# Fitting an antibody to a Chloroflexota mRNA-degrading endonuclease

The site on this mRNA-degrading endonuclease posed a mixed chemical problem. A short helix exposed hydrophobic and aromatic side chains, while the surface nearby was polar and rich in carboxylates. An antibody Fv had to meet both kinds of chemistry with neighbouring loops.

The target sequence: MTECPDRGDLITCYFGDTSGHEQSGYRRALVLSPIVINYPSHLAIVCPTTNQKRGYPFEVDIPEGLKVTGVILVNQLRTVDWSSRNVEIIDHLPKYELSKVQSLIAKLIF

The starting antibody: VH: QVQLVQSGAEVKKPGSSVKVSCKASGGSSGAYYYSWVRQAPGQGLEWMGGIVNAGGVINYAQKFQGRVTITADESTSTAYMELSSLRSEDTAVYYCARQDLSRRSNIVMDIWGQGTMVTVSS VL: DIQMTQSPSTLSASVGDRVTITCRASQSIRTKLAWYQQKPGKAPKLLIYKASTLQSGVPSRFSGSGSGTEFTLTISSLQPDDFATYYCQQYSSKPFTFGGGTKVEIK

The predicted pose of the binder on its target:
Amino acid sequence: MTECPDRGDLITCYFGDTSGHEQSGYRRALVLSPIVINYPSHLAIVCPTTNQKRGYPFEVDIPEGLKVTGVILVNQLRTVDWSSRNVEIIDHLPKYELSKVQSLIAKLIF
Amino acid sequence: QVQLVQSGAEVKKPGSSVKVSCKASGGSSGAYYYSWVRQAPGQGLEWMGGIVNAGGVINYAQKFQGRVTITADESTSTAYMELSSLRSEDTAVYYCARQDLSRRSNIVMDIWGQGTMVTVSS
Amino acid sequence: DIQMTQSPSTLSASVGDRVTITCRASQSIRTKLAWYQQKPGKAPKLLIYKASTLQSGVPSRFSGSGSGTEFTLTISSLQPDDFATYYCQQYSSKPFTFGGGTKVEIK
């Protein structure tokens, strides 16, 4: 069932039509953009997650006890059309880890 | 208990414009979407567009694109809808309705304004 | 755009009757369907969302069912307060669209 994602949500989403180093296929992801942007635009900015930890500085650990495991790939942020995909909200990232992700995004872009 | 209070009825000539206000009383904190819905006499409901309370991205139904302007003023908790180039078929009651974005997947119009009658006559 | 077709357009019923109103979407909206009640001169009032979930304060004689493209609103035992016009509305995608309405009249 498609749900409007909000910042901090951990979702399932399909990442098709990728090339190179991008993650593709059906993936879990962290939502970065807030619902006040996502709802009217039909778009969300997300970072995919993976269980394949490599220890790279752009990886943020997902804490124990969540329905999503592994790491968040901060350098693989992208925009998705959440309204046309089968987006499901499955958990929510705690504030501390979300702040770490936001700090890394700031370093990547500024 | 939040109420949406709309501006009063208006009588307009063809070719003119009308601007309807919708003020949320009793609470403006939070993430809300305001929709505009009209109803011609004896007819059904027609969604015109909407905006988040903080402003930004505006949604317009394609039928009204180019004639409708929707705005919001967060400091006064007020949304506005302006319809230009009025025609007789624009005679209708214009409603604002609020949608609470915190409801996530069930963002429905659970609070409605009292409606504003706009009559367009030559 | 998703078209919503509502039937019947008018329905005559007596107090105590079971009333069923149907709504069809031109494409799947899953369960993103709301039902509204409107009395003359008044704004619509939300009755049901998510096809079958009752809004707070709505009497239990109202129920909704359906998913995908076919939906029903049922009033199990019609009361005098229930003579009104009923609208379905999809909120799956913008533009939001409403059914044409069902006027429930006494008789």

Every structure and binding outcome here was predicted by computer, and none was measured. Numbering runs sequentially along each chain. Residues labelled heavy or light belong to the antibody, and all others to the target.

Initially, the heavy chain covered I35, V36, Y39 and P40 on the helix and reached D9, while the light chain met the N-terminus, H42 and N86. Each round mutated the working design, the best so far, and was judged against it.

## Round 1: heavy L101M, heavy R104I, light R30T

These mutations were predicted to impair binding severely. In CDR-H3, heavy L101 had rested against I35, V36 and Y39, and heavy R104 had formed a salt bridge with D9. Light R30 in CDR-L1 had hydrogen-bonded to T2 and N86. No reliable pose emerged, so losing the arginines' reach and charge was only a plausible cause. The starting antibody remained the working design.

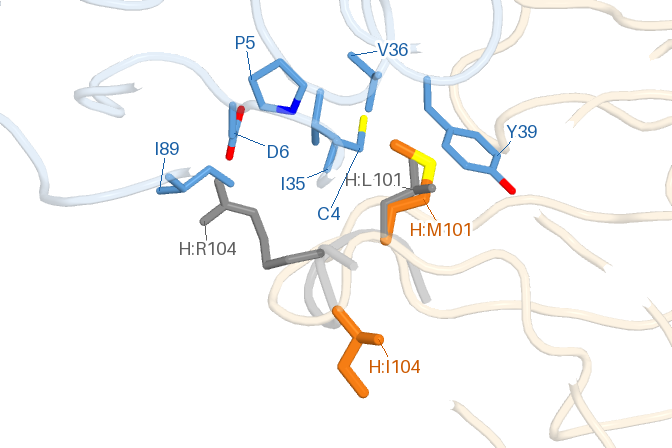
Heavy R104I and L101M are laid onto the earlier pose near D6, I35, V36 and Y39, with old side chains gray, new ones orange and target residues blue. These views use one predicted model apiece and draw its polar contacts as dashes; the text counts only contacts that most of the models share.

## Round 2: heavy I107W, light K94Y

With this pair, the antibody was far less likely to bind, by the model. Heavy I107 had touched Y39, while light K94 in CDR-L3 had lain against Y39 and H42 and hydrogen-bonded to the Y39 backbone. The added rings may have crowded that tyrosine, though the variant could not be placed confidently. Neither was kept.

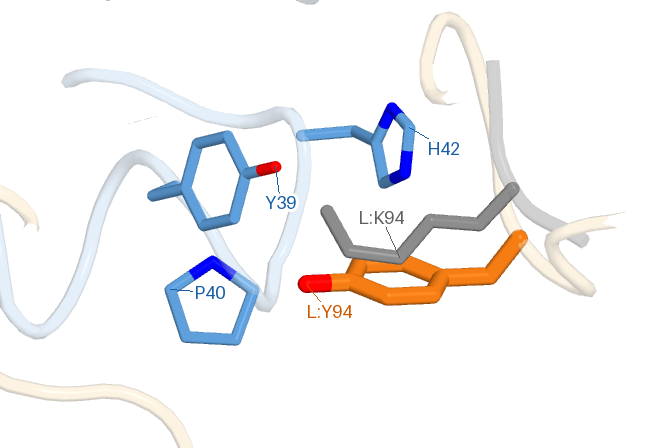
Light K94Y is shown beside Y39, P40 and H42.

## Round 3: heavy V52W, heavy L101F

Predicted binding suffered badly from these aromatic substitutions, and both were dropped. Heavy V52 in CDR-H2 had covered V36 and P40, near heavy L101 on the same helix. There was no dependable new pose, but I suspect this close-fitting surface lacked room for larger rings.

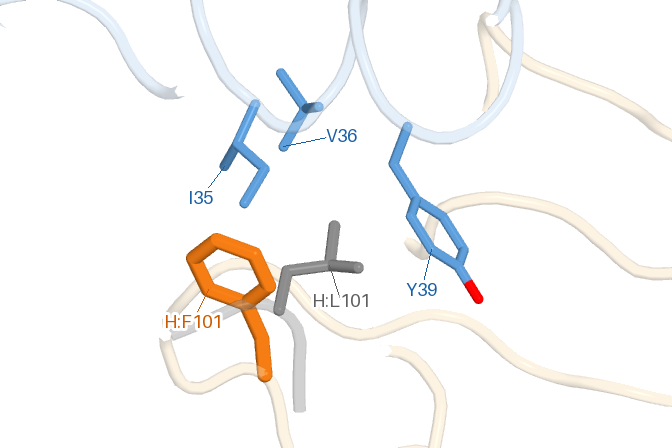
Heavy L101F is laid onto the earlier pose beside I35, V36 and Y39.

## Round 4: heavy Q99Y, heavy R104H

The model made this variant less likely to bind, so it was set aside. Heavy Q99 had hydrogen-bonded to Y39, whereas its tyrosine replacement found no stable partner. The antibody adopted a different pose, with heavy H104 against K95. Histidine, shorter than arginine and mostly neutral, was probably a poor substitute in the D9 salt bridge.

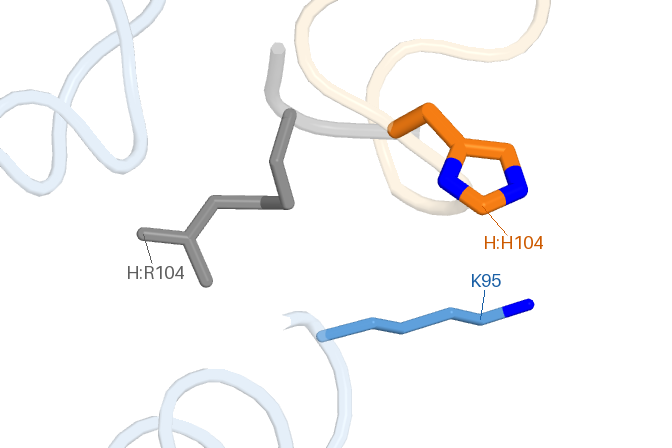
Heavy R104H is shown near K95, with the old binder laid onto the new pose.

## Round 5: heavy A31V, heavy V52P

Together these were predicted to impair binding. In CDR-H1, heavy V31 pressed against V36, which alanine had only grazed. Heavy P52 retained V36 but lost P40. That loss, or proline's constraint on the backbone, may have outweighed the gain, and the working design stood.

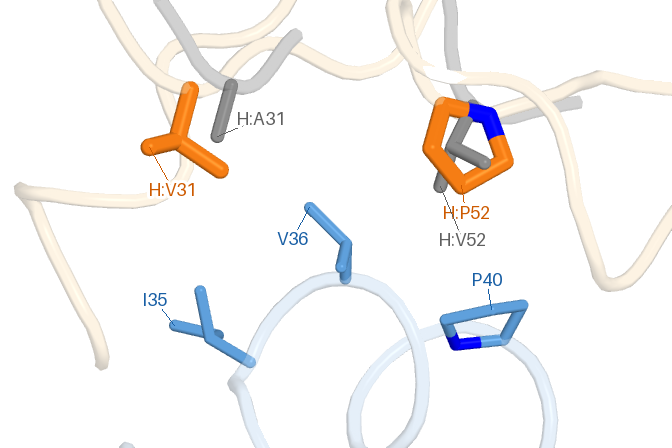
Heavy V52P and A31V are shown with I35, V36 and P40.

## Round 6: heavy R104P, light R30I

Binding became much less likely, by the model, and the pair was discarded. As in round 1, nothing was left at these positions to pair with D9 or donate side-chain hydrogen bonds to T2 and N86. No trustworthy pose resulted, and the two arginines' contributions remained entangled.

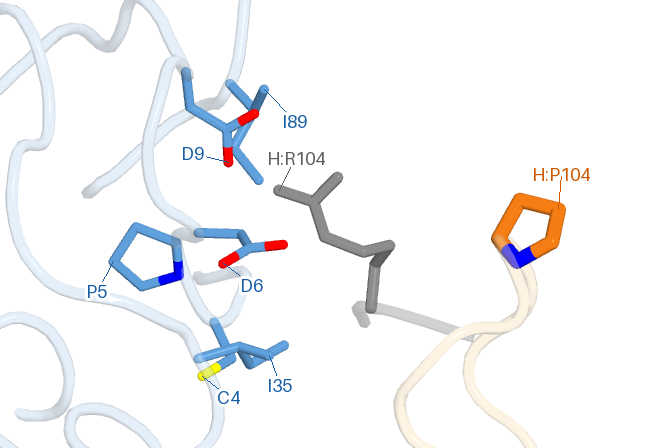
Heavy R104P is laid onto the earlier pose near C4, D9 and I35.

## Round 7: heavy Q99I, heavy M109D, light K32Y

This combination was predicted to impair binding and was not retained. It removed the groups through which heavy Q99 bonded to Y39 and light K32 to the T2 backbone. It also placed a charge at heavy 109, which had no lasting target contact. With the pose uncertain, contacts could not identify the cause.

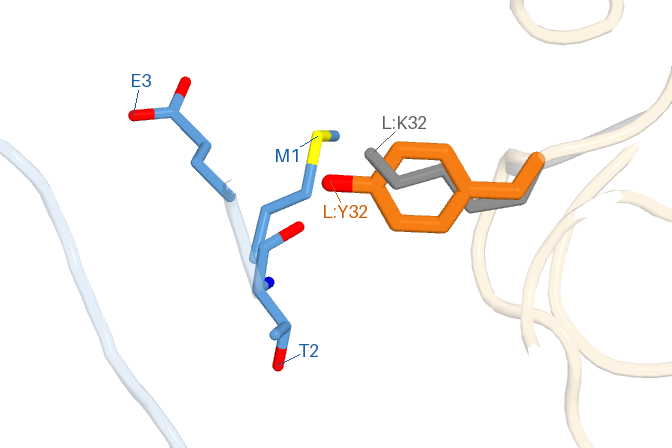
Light K32Y is laid onto the earlier pose beside M1, T2 and E3.

## Round 8: heavy Q99L, light S93R

These mutations were predicted to improve binding, and both entered the working design. Light S93 had made no consistent contact, but arginine lay against H42, formed a salt bridge with D81 and hydrogen-bonded to S83. Heavy L99 gave up the hydrogen bond to Y39 and only brushed it. Elsewhere, backbone hydrogen bonds appeared between heavy R104 and C4, and between light K94 and H42.

A long cation reaching an unused carboxylate seemed the likelier source of the gain, although neither mutation was tested alone.

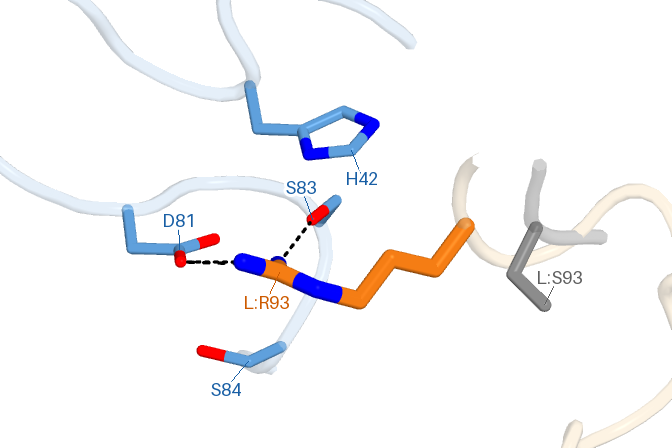
Light S93R is shown with H42, D81, S83 and S84.

## Round 9: heavy Y33W, heavy S105V

A large loss in predicted binding followed, and neither mutation survived. Heavy W33 touched P40 as well as the tyrosine's partner Y39, while heavy V105 left E3 and skimmed M1 and T2. Light K32 gained a salt bridge with E3, but heavy N59 lost its packing and hydrogen bond to P40, and heavy R104 its backbone bond to C4. The bigger ring may have displaced heavy N59.

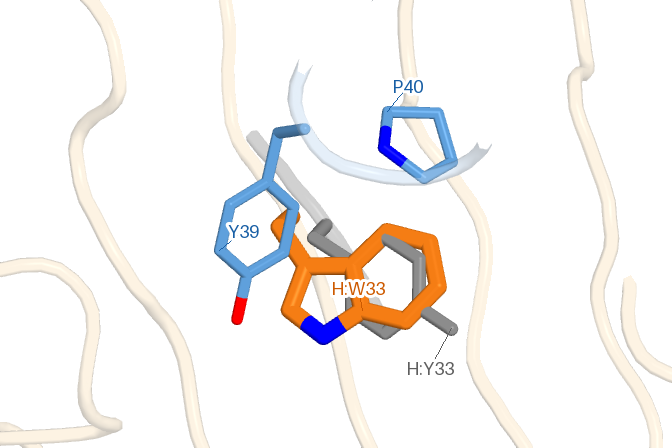
Heavy Y33W is shown beside Y39 and P40.

## Round 10: heavy A31K, heavy A54V, light S92K

The resulting antibody was more likely to bind, by the model, and became the working design. Heavy K31 settled against V36, which alanine had scarcely reached, and heavy V54 made a faint new contact there. Light K92 grazed S84 as well as S83, and light R93 gained a hydrogen bond to H42. Better coverage of V36 and extra positive charge near an acidic surface could both have helped, although neither lysine formed a salt bridge.

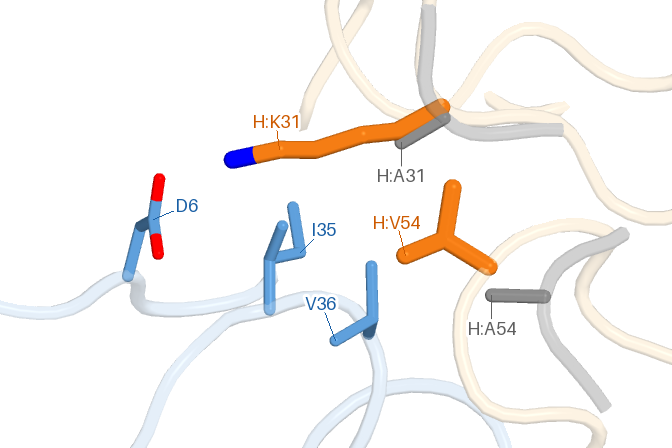
Heavy A31K and A54V are shown with D6, I35 and V36.

## Round 11: heavy V52A, I58T, S105P and N106K

This set was predicted to improve binding and was carried forward whole. Heavy A52 released V36 but kept P40, while heavy V54 closed onto V36 and heavy L99 onto Y39. Heavy P105 traded E3 for M1, which heavy R104 now also touched. Heavy 58 and 106 had no steady target contact before or after. A smaller side chain may have let the helix sit closer, and proline may have steadied CDR-H3, but credit belonged to the set.

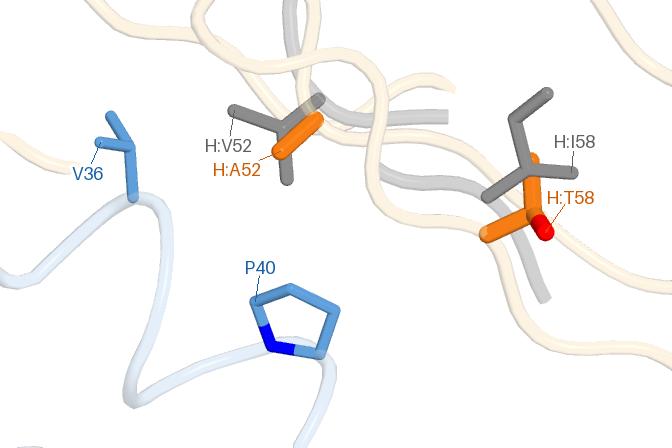
Heavy V52A and I58T are shown with V36 and P40.

## Round 12: heavy Y33H, light R93P, light K94R, light F96L

These changes left the antibody less likely to bind, by the model, and were rejected. Light R94 took over the contacts of light R93 with H42, D81 and S83, while light P93 met Y39, W82 and H42. However, the bond from light 94 to the Y39 backbone vanished. Heavy H33 lost P40, light L96 loosened on Y39, and heavy N59 lost its hydrogen bond to P40. Preserving the salt bridge apparently could not offset a looser hold on the helix.

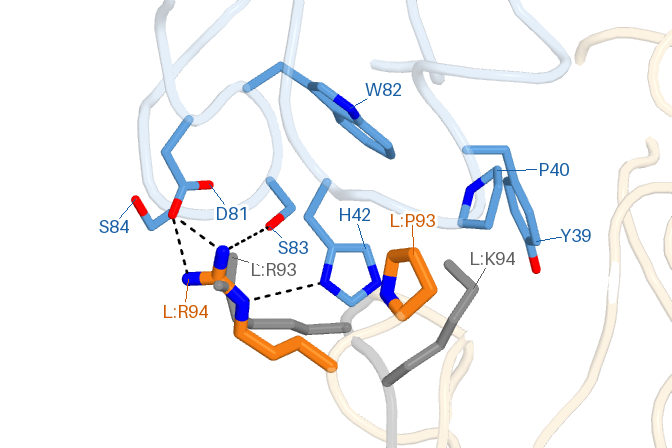
Light K94R and R93P are shown with Y39, H42, D81, W82 and S83.

## Round 13: heavy A52V, heavy L99P, light R30D

Predicted binding fell steeply, leaving the working design unchanged. The old residues had touched P40, Y39, and T2 with N86, respectively, but the new ones could not be positioned reliably. Proline might have distorted the base of CDR-H3, and aspartate brought negative charge toward an already acidic region.

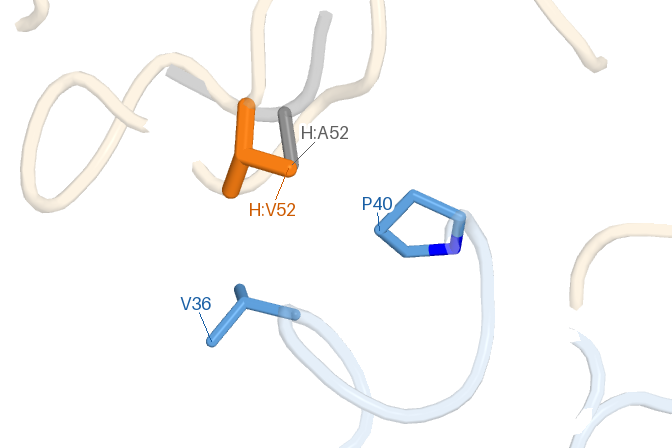
Heavy A52V is shown beside V36 and P40.

## Round 14: heavy K31F, heavy A52V, light K94Q

The model rated this variant less likely to bind, and it went no further. Heavy F31 still touched V36. Heavy V52 regained V36 as heavy V54 lost it, suggesting that the two competed for space. Light Q94 preserved the backbone hydrogen bonds with Y39 and H42, but lost lysine's packing on both and its additional bond to H42. Removing two positive charges may also have mattered.

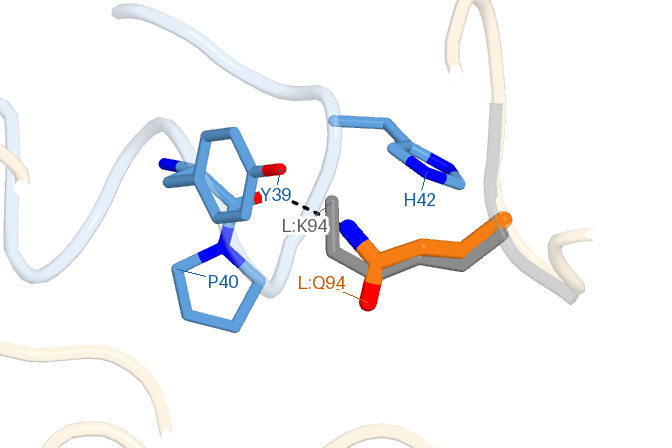
Light K94Q is shown with Y39, P40 and H42.

## Round 15: heavy L99Q, light K92A, light R93W

These mutations were predicted to impair binding greatly and were dropped. Heavy Q99 restored its hydrogen bond to Y39, but light A92 lost the one lysine had by then made with N86. Light W93 merely rested on S83, abandoning H42 and the D81 salt bridge. Several N-terminal contacts also disappeared. This polar patch seemed to want charged hydrogen-bond donors more than hydrophobic surface.

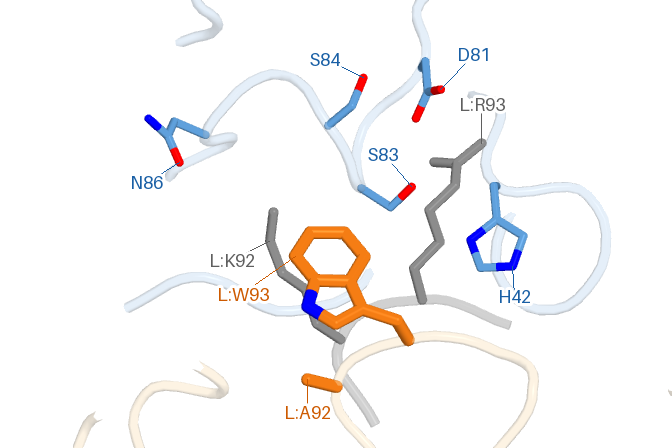
Light R93W and K92A are shown with H42, D81, S83 and N86.

## Round 16: heavy Y33Q, heavy P105I, heavy I107L, light F96L

By the model, binding was far less likely, so none was adopted. Heavy I105 kept M1, and heavy L107 added contact with C4 and a backbone hydrogen bond to E3. Yet heavy Q33 lost P40, light L96 lost Y39, and heavy R104 shifted off M1 and I35. The new N-terminal contacts probably could not replace the aromatic rings around Y39.

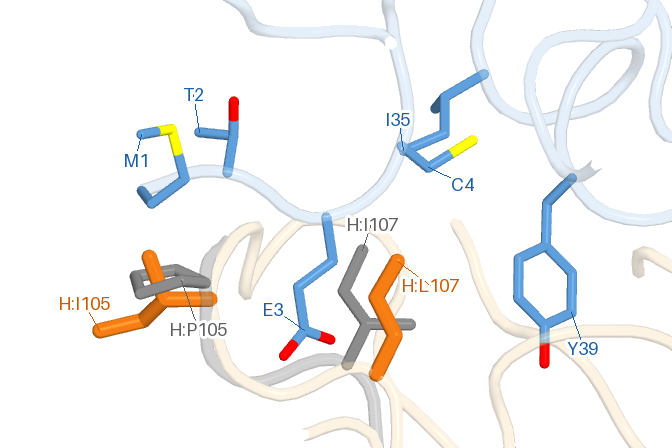
Heavy I107L and P105I are shown with M1, E3, C4 and Y39.

## Round 17: heavy Y33L, heavy V57T, light R93Y

Here the prediction was sharply impaired binding, and the working design stayed. Heavy Y33 had covered Y39 and P40, heavy V57 had touched P40, and light R93 had paired with D81. No credible pose emerged, but tyrosine could not supply arginine's charge, and the heavy mutations likely weakened the nonpolar cover on P40.

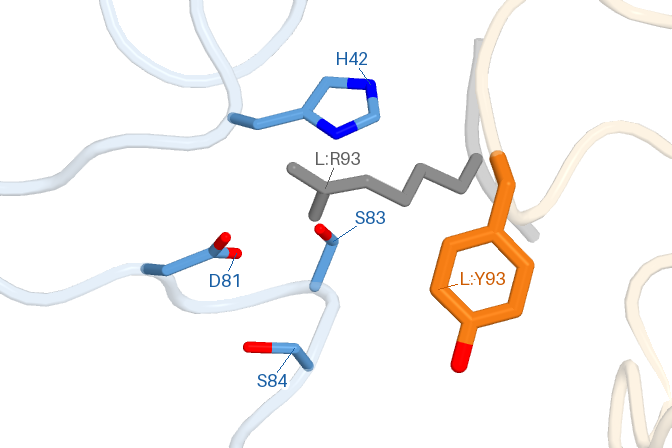
Light R93Y is shown with H42, D81, S83 and S84.

## Round 18: heavy L99R, heavy R104T, light K92I, light F96I

This variant was much less likely to bind, by the model, and was discarded. Heavy L99 and light F96 had both touched Y39, and light K92 had bonded to N86. Heavy R104 had linked M1, E3, C4, D9 and I35, a span beyond threonine's reach. Without a settled pose, these possible losses could not be separated.

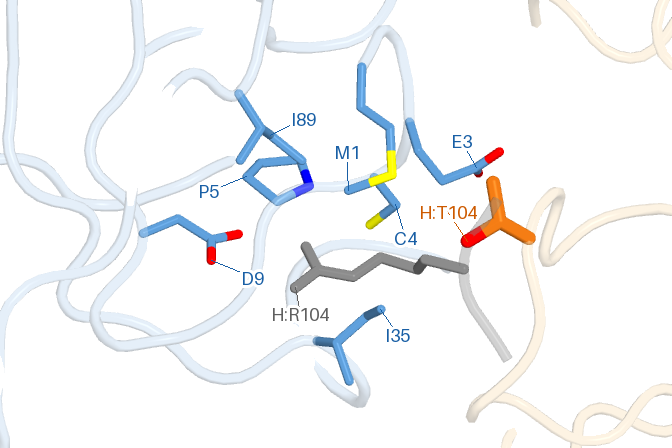
Heavy R104T is laid onto the earlier pose near M1, E3, C4, D9 and I35.

## What the target wanted

The best design came from round 11 and included the mutations of rounds 8 and 10. It had a confidently modelled interface and was predicted to bind far better than the start.

Its sequence: VH: QVQLVQSGAEVKKPGSSVKVSCKASGGSSGKYYYSWVRQAPGQGLEWMGGIANVGGVTNYAQKFQGRVTITADESTSTAYMELSSLRSEDTAVYYCARLDLSRRPKIVMDIWGQGTMVTVSS VL: DIQMTQSPSTLSASVGDRVTITCRASQSIRTKLAWYQQKPGKAPKLLIYKASTLQSGVPSRFSGSGSGTEFTLTISSLQPDDFATYYCQQYKRKPFTFGGGTKVEIK

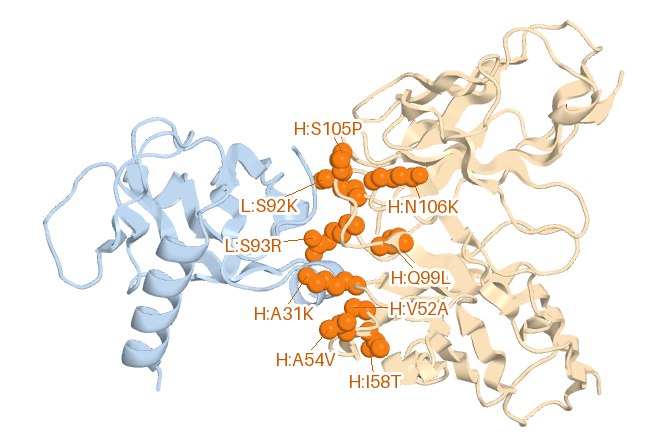
The whole final complex shows the target in pale blue, the binder in pale orange and side chains differing from the start as orange spheres.

On the helix, the predictions favored close nonpolar packing. Heavy Y33 and light F96 supplied rings beside Y39, supported by heavy L99, L101 and I107. Heavy K31 and V54 covered V36, while a small heavy A52 joined heavy V57 at P40, where heavy N59 bonded to the backbone.

Around the helix, they favored long, positive side chains: heavy R104 for D9, light R93 for D81, light K32 for E3, light K94 for Y39 and H42, and light K92 and R30 near N86. Heavy P105 covered M1.

Variants that added bulky rings against the helix, replaced the existing ones or stripped away these cations were predicted to bind worse. Because mutations always came in groups, those patterns were better supported than any verdict on a single residue.